The binder covers one helix of a putative nucleotidyltransferase from Cyanophyceae, along with neighboring strands and loops. The helix is hydrophobic at one end and positively charged farther along. All structures and binding effects here are computed, and nothing has been measured.

Target sequence: MNKEELKHYRSQIKSLAERYHAPNVRVFGSTVRDDNTPESDVDFLIDVSPEQTLFDLIRLTRALKELLGCEVDVAQSTVLHPIIRDEVLEQAVSLDDL

Starting nanobody: QVQLQESGGGLVQAGGSLRLSCAASGRTSGITVMGWFRQAPGKEREFVAAVVWSSGRTYNADSVKGRFTISRDNAKNTVSLQMNSLKPEDTAVYYCAAVDIHRSSSGEFDYWGQGTQVTVSS

The predicted pose of the binder on its target:
């Protein structure tokens, strides 16, 4: 899944993120760098909210996989490993800026 | 094809501690969450604690907050549950469970161990 294909799903991704209490959804990793393959995961970054449960995270991840037809990873901004946190936050792109 | 093996259950007096461990083997590359559920006789299975594998973020049920701690071991594919200040109400069969991103979405947890008995006597 590349950036152009992902744009097609922008509104549906936002809807799923809202449904599962996942604010500020962004994309990072190989999809943003345009060096992904058809086998590459799409990496999403979200903020943590007080309403967000473990089950919300599981359901969001599965719903995104089903929607996009590819492997996905959903990372949470406040629990990123300190070594990579600044780089991921800097490279992450909002769905509106794709 | 993921196998979960629990260990560490047993009999303990109220106020005591136990440490449960769960090792995952097989095709574990898709595992994203590991955790613990429990089922007391005549009751529904209930969530206890889980850890998100990539980030290490933990979740605890309200009934065990402050008493139980879930952690990833430095050894790959192993999680542990430290249970302190045990009460007779904690008596149950404890099941290790895991989420696999490659499985269908028919359930929230895809793999289950056979369970280990924890009995807390007064």

Numbering runs sequentially along each chain, without an antibody scheme. Each variant is compared with the parent sequence, meaning the best design so far.

## Variant 1: position 57

Mutating binder Arg57 to Trp in CDR2 lowers predicted affinity. The arginine lies against target Val48, while the tryptophan variant cannot be placed reliably. A rigid double ring may fit this spot less well than a flexible chain with a polar tip.

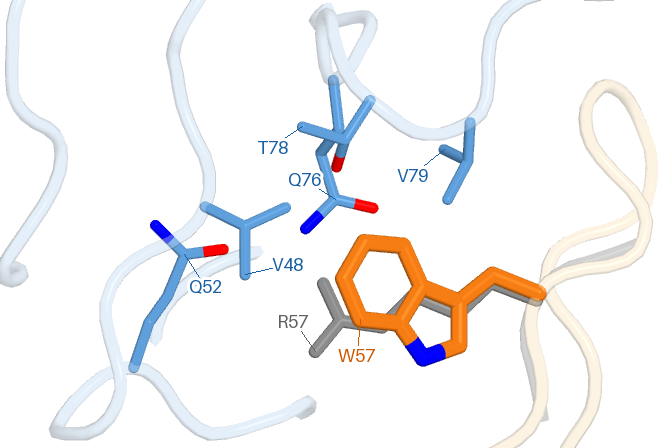
Arg57 to Trp near target Val48, Gln76 and Val79, with the old side chain gray, the new one orange and target residues blue. Throughout, dashed lines are the polar contacts of just the one model drawn; the text counts only contacts that most of the models share.

## Variant 2: position 102

With His102 to Tyr in CDR3, the nanobody is less likely to bind, by the model. The histidine rests against target Glu71 and hydrogen bonds to it. No dependable complex emerges with tyrosine, whose longer reach may not reproduce that geometry.

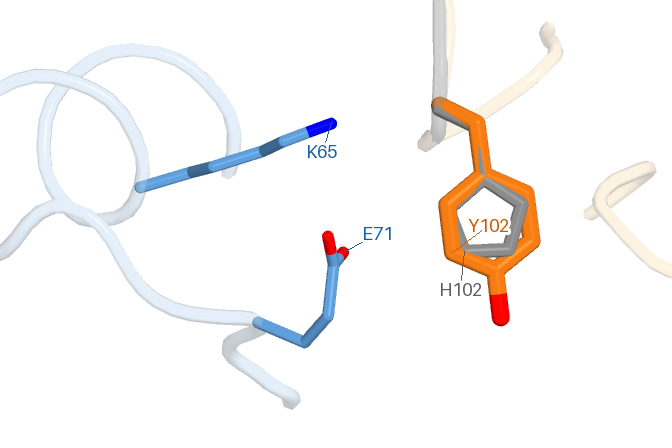
His102 to Tyr beside target Lys65 and Glu71.

## Variant 3: positions 59 and 105

Combining Tyr59 to His in CDR2 with Ser105 to Val in CDR3 is computed to be unfavorable. Tyr59 covers target Leu54, and Ser105 only grazes target Arg62. The variant's placement is uncertain. Histidine offers leucine less hydrophobic surface, but either mutation could be responsible.

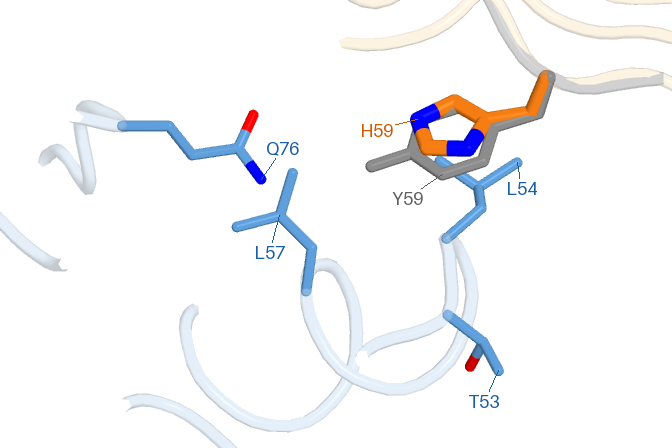
Tyr59 to His near target Leu54 and Gln76, with the variant overlaid on the earlier pose.

## Variant 4: positions 55 and 109

Predicted affinity is lower for Ser55 to Asn in CDR2 together with Phe109 to Trp in CDR3. Ser55 touches target Val79, and Phe109 nestles against target Phe55 and Ile58. The variant has no well-defined binding mode. Tryptophan could crowd the helix, though this pair alone cannot establish that.

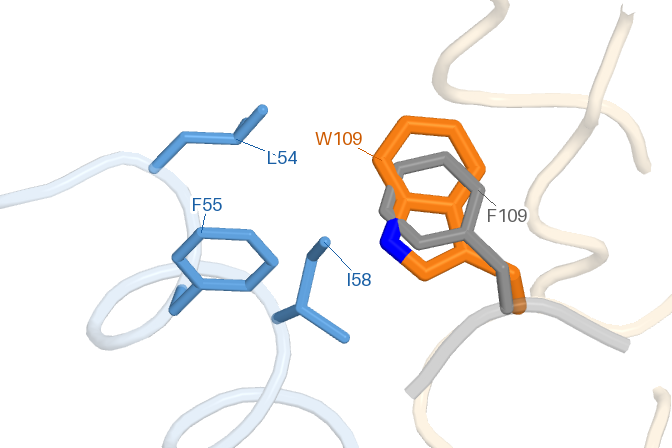
Phe109 to Trp beside target Leu54, Phe55 and Ile58.

## Variant 5: positions 52 and 100

Val52 to Gly in CDR2 plus Asp100 to Asn in CDR3 makes binding less likely, by the model. Val52 brushes target Leu54 and Leu57, while Asp100 hydrogen bonds to target Arg62 through the backbone. The new arrangement is unresolved. Glycine might loosen CDR2, or removing a negative charge might weaken attraction to the basic helix.

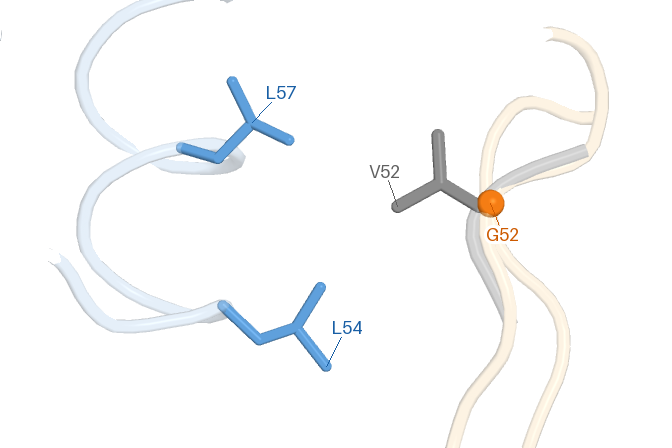
Val52 to Gly near target Leu54 and Leu57, with the variant superimposed on the earlier pose.

## Variant 6: position 110

Asp110 to Gly in CDR3 is computed to be unfavorable. The aspartate forms a salt bridge with target Arg62, which glycine cannot supply, and the variant finds no convincing position. Losing the charge pair is the simplest explanation, although added backbone flexibility could contribute.

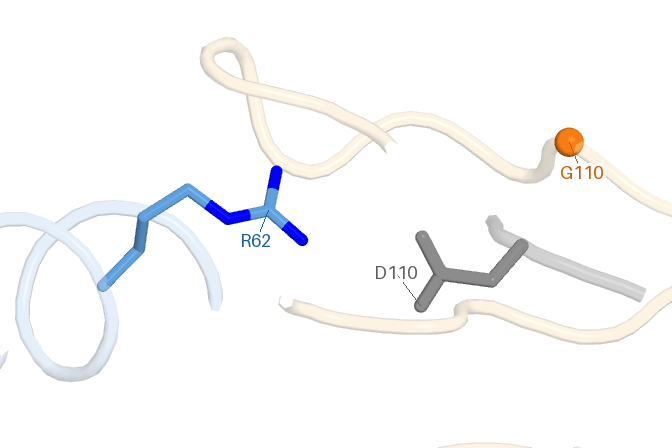
Asp110 to Gly opposite target Arg62.

## Variant 7: position 55

Ser55 to Asn alone leaves predicted affinity about unchanged, so the parent sequence keeps serine. Contact with target Val79 becomes marginal, apparently at little cost. This points to Phe109 to Trp as the likelier problem in variant 4.

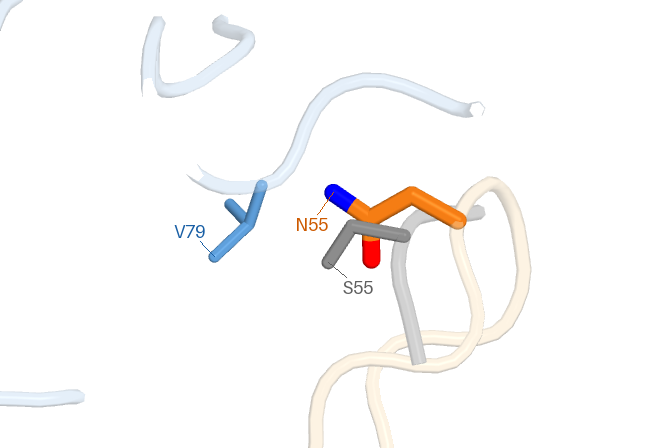
Ser55 to Asn next to target Val79.

## Variant 8: positions 101 and 108

A nanobody carrying Ile101 to Arg and Glu108 to Phe, both in CDR3, is less likely to bind, by the model. Ile101 leans on target Thr61 and makes a backbone hydrogen bond to Lys65. Glu108 lies against target Phe55 and forms a salt bridge with Arg59. The new contacts cannot be trusted, but phenylalanine necessarily gives up that bridge.

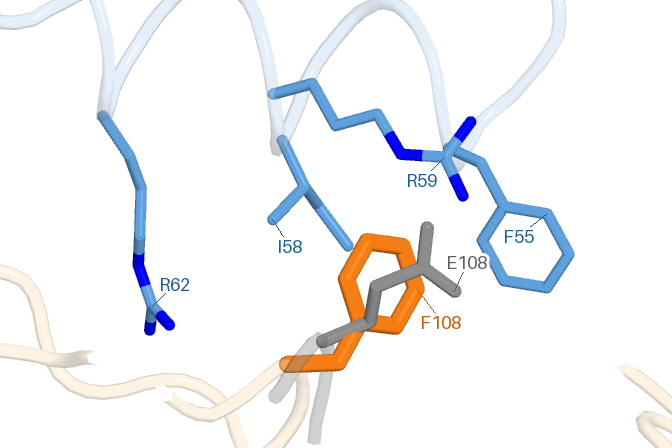
Glu108 to Phe among target Phe55, Ile58, Arg59 and Arg62.

## Variant 9: position 108

Glu108 to Gln by itself gives lower predicted affinity. Glutamine has nearly the same shape as glutamate, but it cannot form the salt bridge with target Arg59, and no reliable complex appears. The negative charge therefore seems to be what matters here.

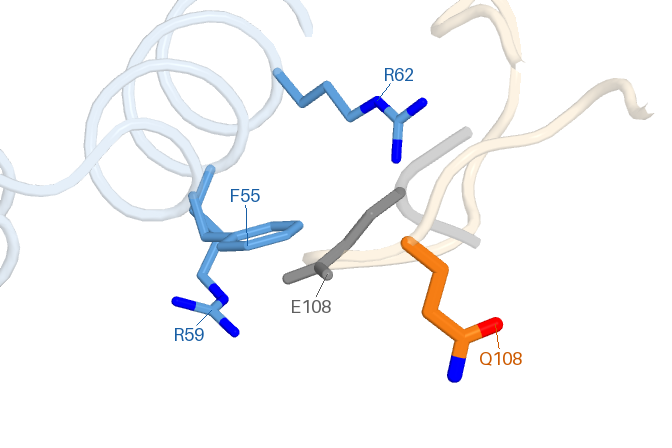
Glu108 to Gln near target Phe55, Arg59 and Arg62.

## Variant 10: positions 55 and 109

Ser55 to Thr with Phe109 to Leu is computed to be unfavorable. The original residues meet target Val79 and the Phe55/Ile58 patch, respectively, and the variant's orientation is unclear. Leucine may cover that patch less fully than a flat ring, but threonine's added branch could also interfere.

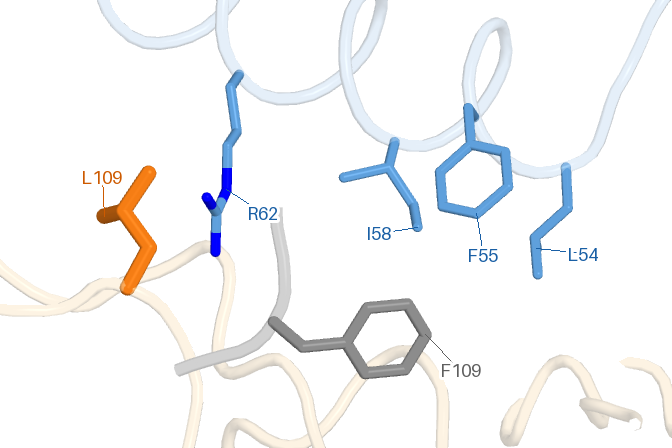
Phe109 to Leu near target Leu54, Phe55 and Ile58, with the variant overlaid on the earlier pose.

## Variant 11: positions 101 and 108

For Ile101 to Arg paired with Glu108 to Asn, predicted affinity is lower. The contacts at stake are again Ile101 with target Thr61 and Lys65, and Glu108 with target Phe55 and Arg59. The complex is too uncertain to interpret. Asparagine is shorter than glutamate and neutral, so the result fits variant 9, while arginine's own effect remains unknown.

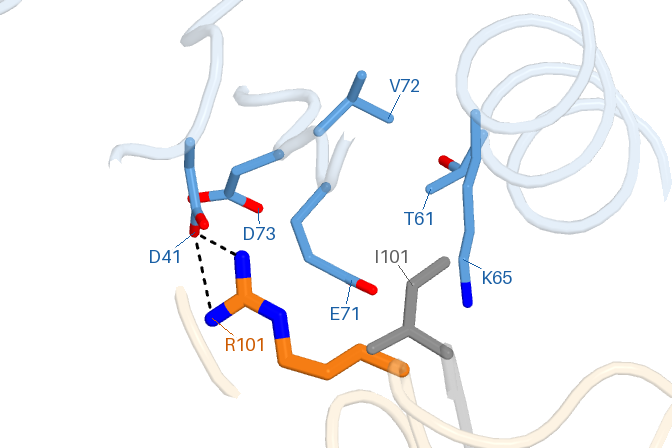
Ile101 to Arg near target Asp41, Thr61, Lys65 and Asp73.

## Variant 12: positions 101 and 109

Ile101 to Val alongside Phe109 to Trp leaves the nanobody less likely to bind, by the model. Valine shortens the side chain touching target Thr61, and tryptophan enlarges the one against target Phe55 and Ile58. No credible placement results. Tryptophan recurs from variant 4, which adds suspicion without clearing valine.

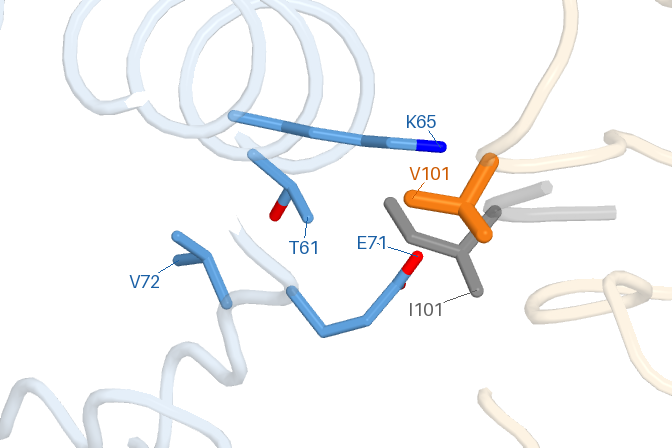
Ile101 to Val near target Thr61, Lys65, Glu71 and Val72.

## Variant 13: position 101

Ile101 to Arg alone raises predicted affinity, and this variant becomes the parent sequence. Arginine gives up isoleucine's contact with target Thr61, keeps the backbone hydrogen bond to Lys65 and gains a salt bridge with Asp41. Its length and positive charge appear to suit this acidic spot beside the helix. The losses in variants 8 and 11 thus probably come from replacing Glu108.

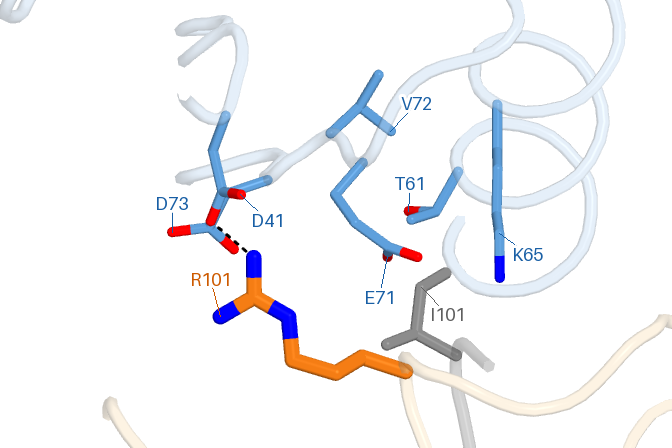
Ile101 to Arg with target Asp41, Thr61, Lys65 and Asp73.

## Variant 14: positions 55 and 108

On the Arg101 background, Ser55 to Thr plus Glu108 to Phe is computed to be strongly unfavorable. Ser55 still touches target Val79. In this parent sequence, Glu108 lies across target Phe55, Ile58 and Arg59, with a salt bridge to Arg59 and a backbone hydrogen bond to Arg62. The variant cannot be positioned with confidence. Earlier results implicate the lost glutamate, though threonine may share the blame.

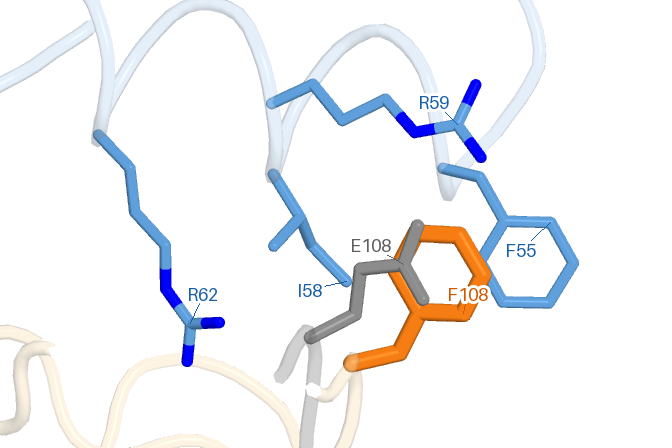
Glu108 to Phe facing target Phe55, Ile58, Arg59 and Arg62.

## Variant 15: position 105

Predicted affinity is much lower with Ser105 to Pro. Serine only skims target Arg62, and the proline variant lacks a trustworthy binding mode, so the contacts do not explain the size of the drop. Proline restricts the backbone and removes its amide hydrogen, which may disrupt the CDR3 loop here.

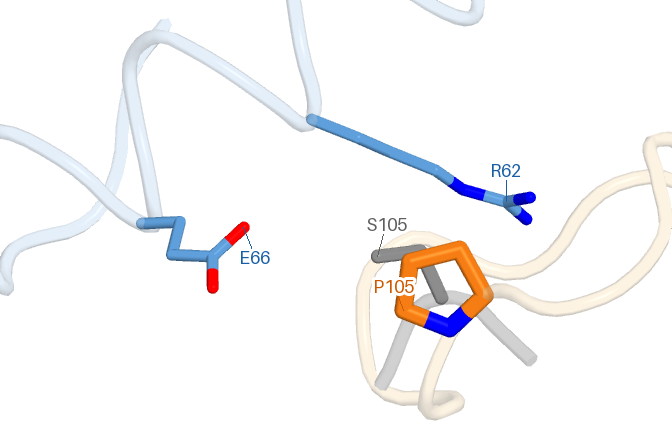
Ser105 to Pro near target Arg62 and Glu66.

## Variant 16: positions 33 and 105

With Val33 to Ile in CDR1 and Ser105 to Gly in CDR3, the nanobody is more likely to bind, by the model, and both mutations enter the parent sequence. Val33 contacts only target Leu54 in the preceding parent, whereas the longer isoleucine also reaches Ile58. Glycine, like serine, makes just glancing contact with target Arg62. Fuller hydrophobic coverage or a more accommodating loop could explain the gain, and neither mutation is tested alone.

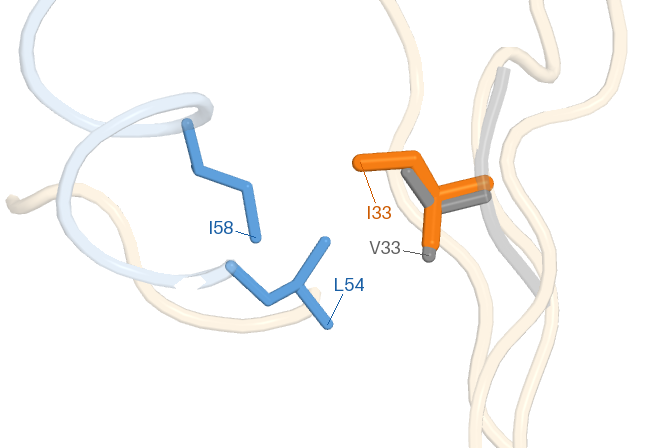
Val33 to Ile beside target Leu54 and Ile58.

## Variant 17: position 107

Gly107 to Pro in CDR3 is computed to be favorable and is carried forward. In the preceding parent, glycine sits loosely near target Phe55, Ile58, Arg59 and Arg62. Proline makes a backbone hydrogen bond to Arg62, and binder Arg103 and Gly105 gain backbone hydrogen bonds to the same residue. The ring may hold the loop in a shape that presents its carbonyls to this arginine. The contrast with position 105 shows how much proline's effect depends on its location.

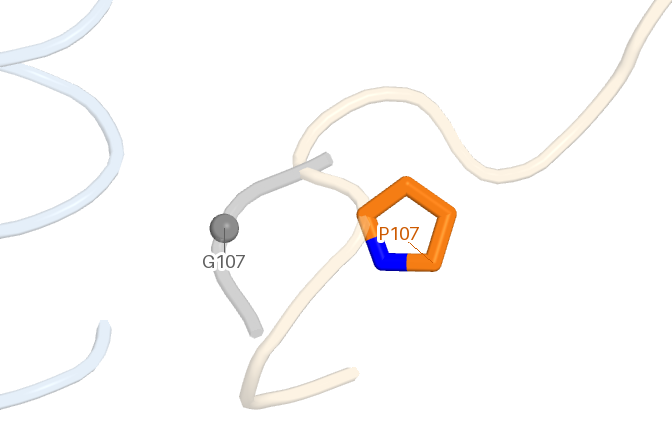
Gly107 to Pro, with the old binder overlaid on the new pose and no target residue close enough to be drawn.

## What this target wants

The best design is variant 17, which carries Val33 to Ile, Ile101 to Arg, Ser105 to Gly and Gly107 to Pro. Its predicted affinity is much higher than that of the starting nanobody, although the modelled interface is only moderately certain.

Final sequence: QVQLQESGGGLVQAGGSLRLSCAASGRTSGITIMGWFRQAPGKEREFVAAVVWSSGRTYNADSVKGRFTISRDNAKNTVSLQMNSLKPEDTAVYYCAAVDRHRSGSPEFDYWGQGTQVTVSS

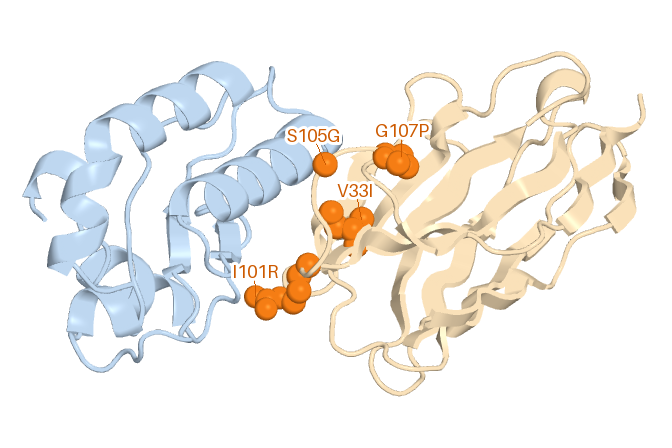
The whole final complex, with the target pale blue, the binder pale orange and side chains that differ from the start shown as orange spheres.

The predictions favor hydrophobic cover for target Leu54, Phe55 and Ile58, supplied by binder Ile33, Phe37, Phe47, Tyr59, Val99 and Phe109. Both larger and smaller replacements for Phe109 fare worse, though always alongside another mutation. Nearby, binder Arg57 and Tyr59 hydrogen bond to target Gln76 in the final model.

They also favor matched charges: acidic binder residues at 108 and 110 for target Arg59 and Arg62, and arginine at 101, which finally bridges to both target Asp41 and Asp73. The CDR3 backbone should be able to hydrogen bond with target Arg62 and Lys65, as it does with glycine at 105 and proline at 107.

The changes to avoid, according to the predictions, are removing either acidic side chain, placing proline at 105, and introducing tryptophan at 57 or tyrosine at 102.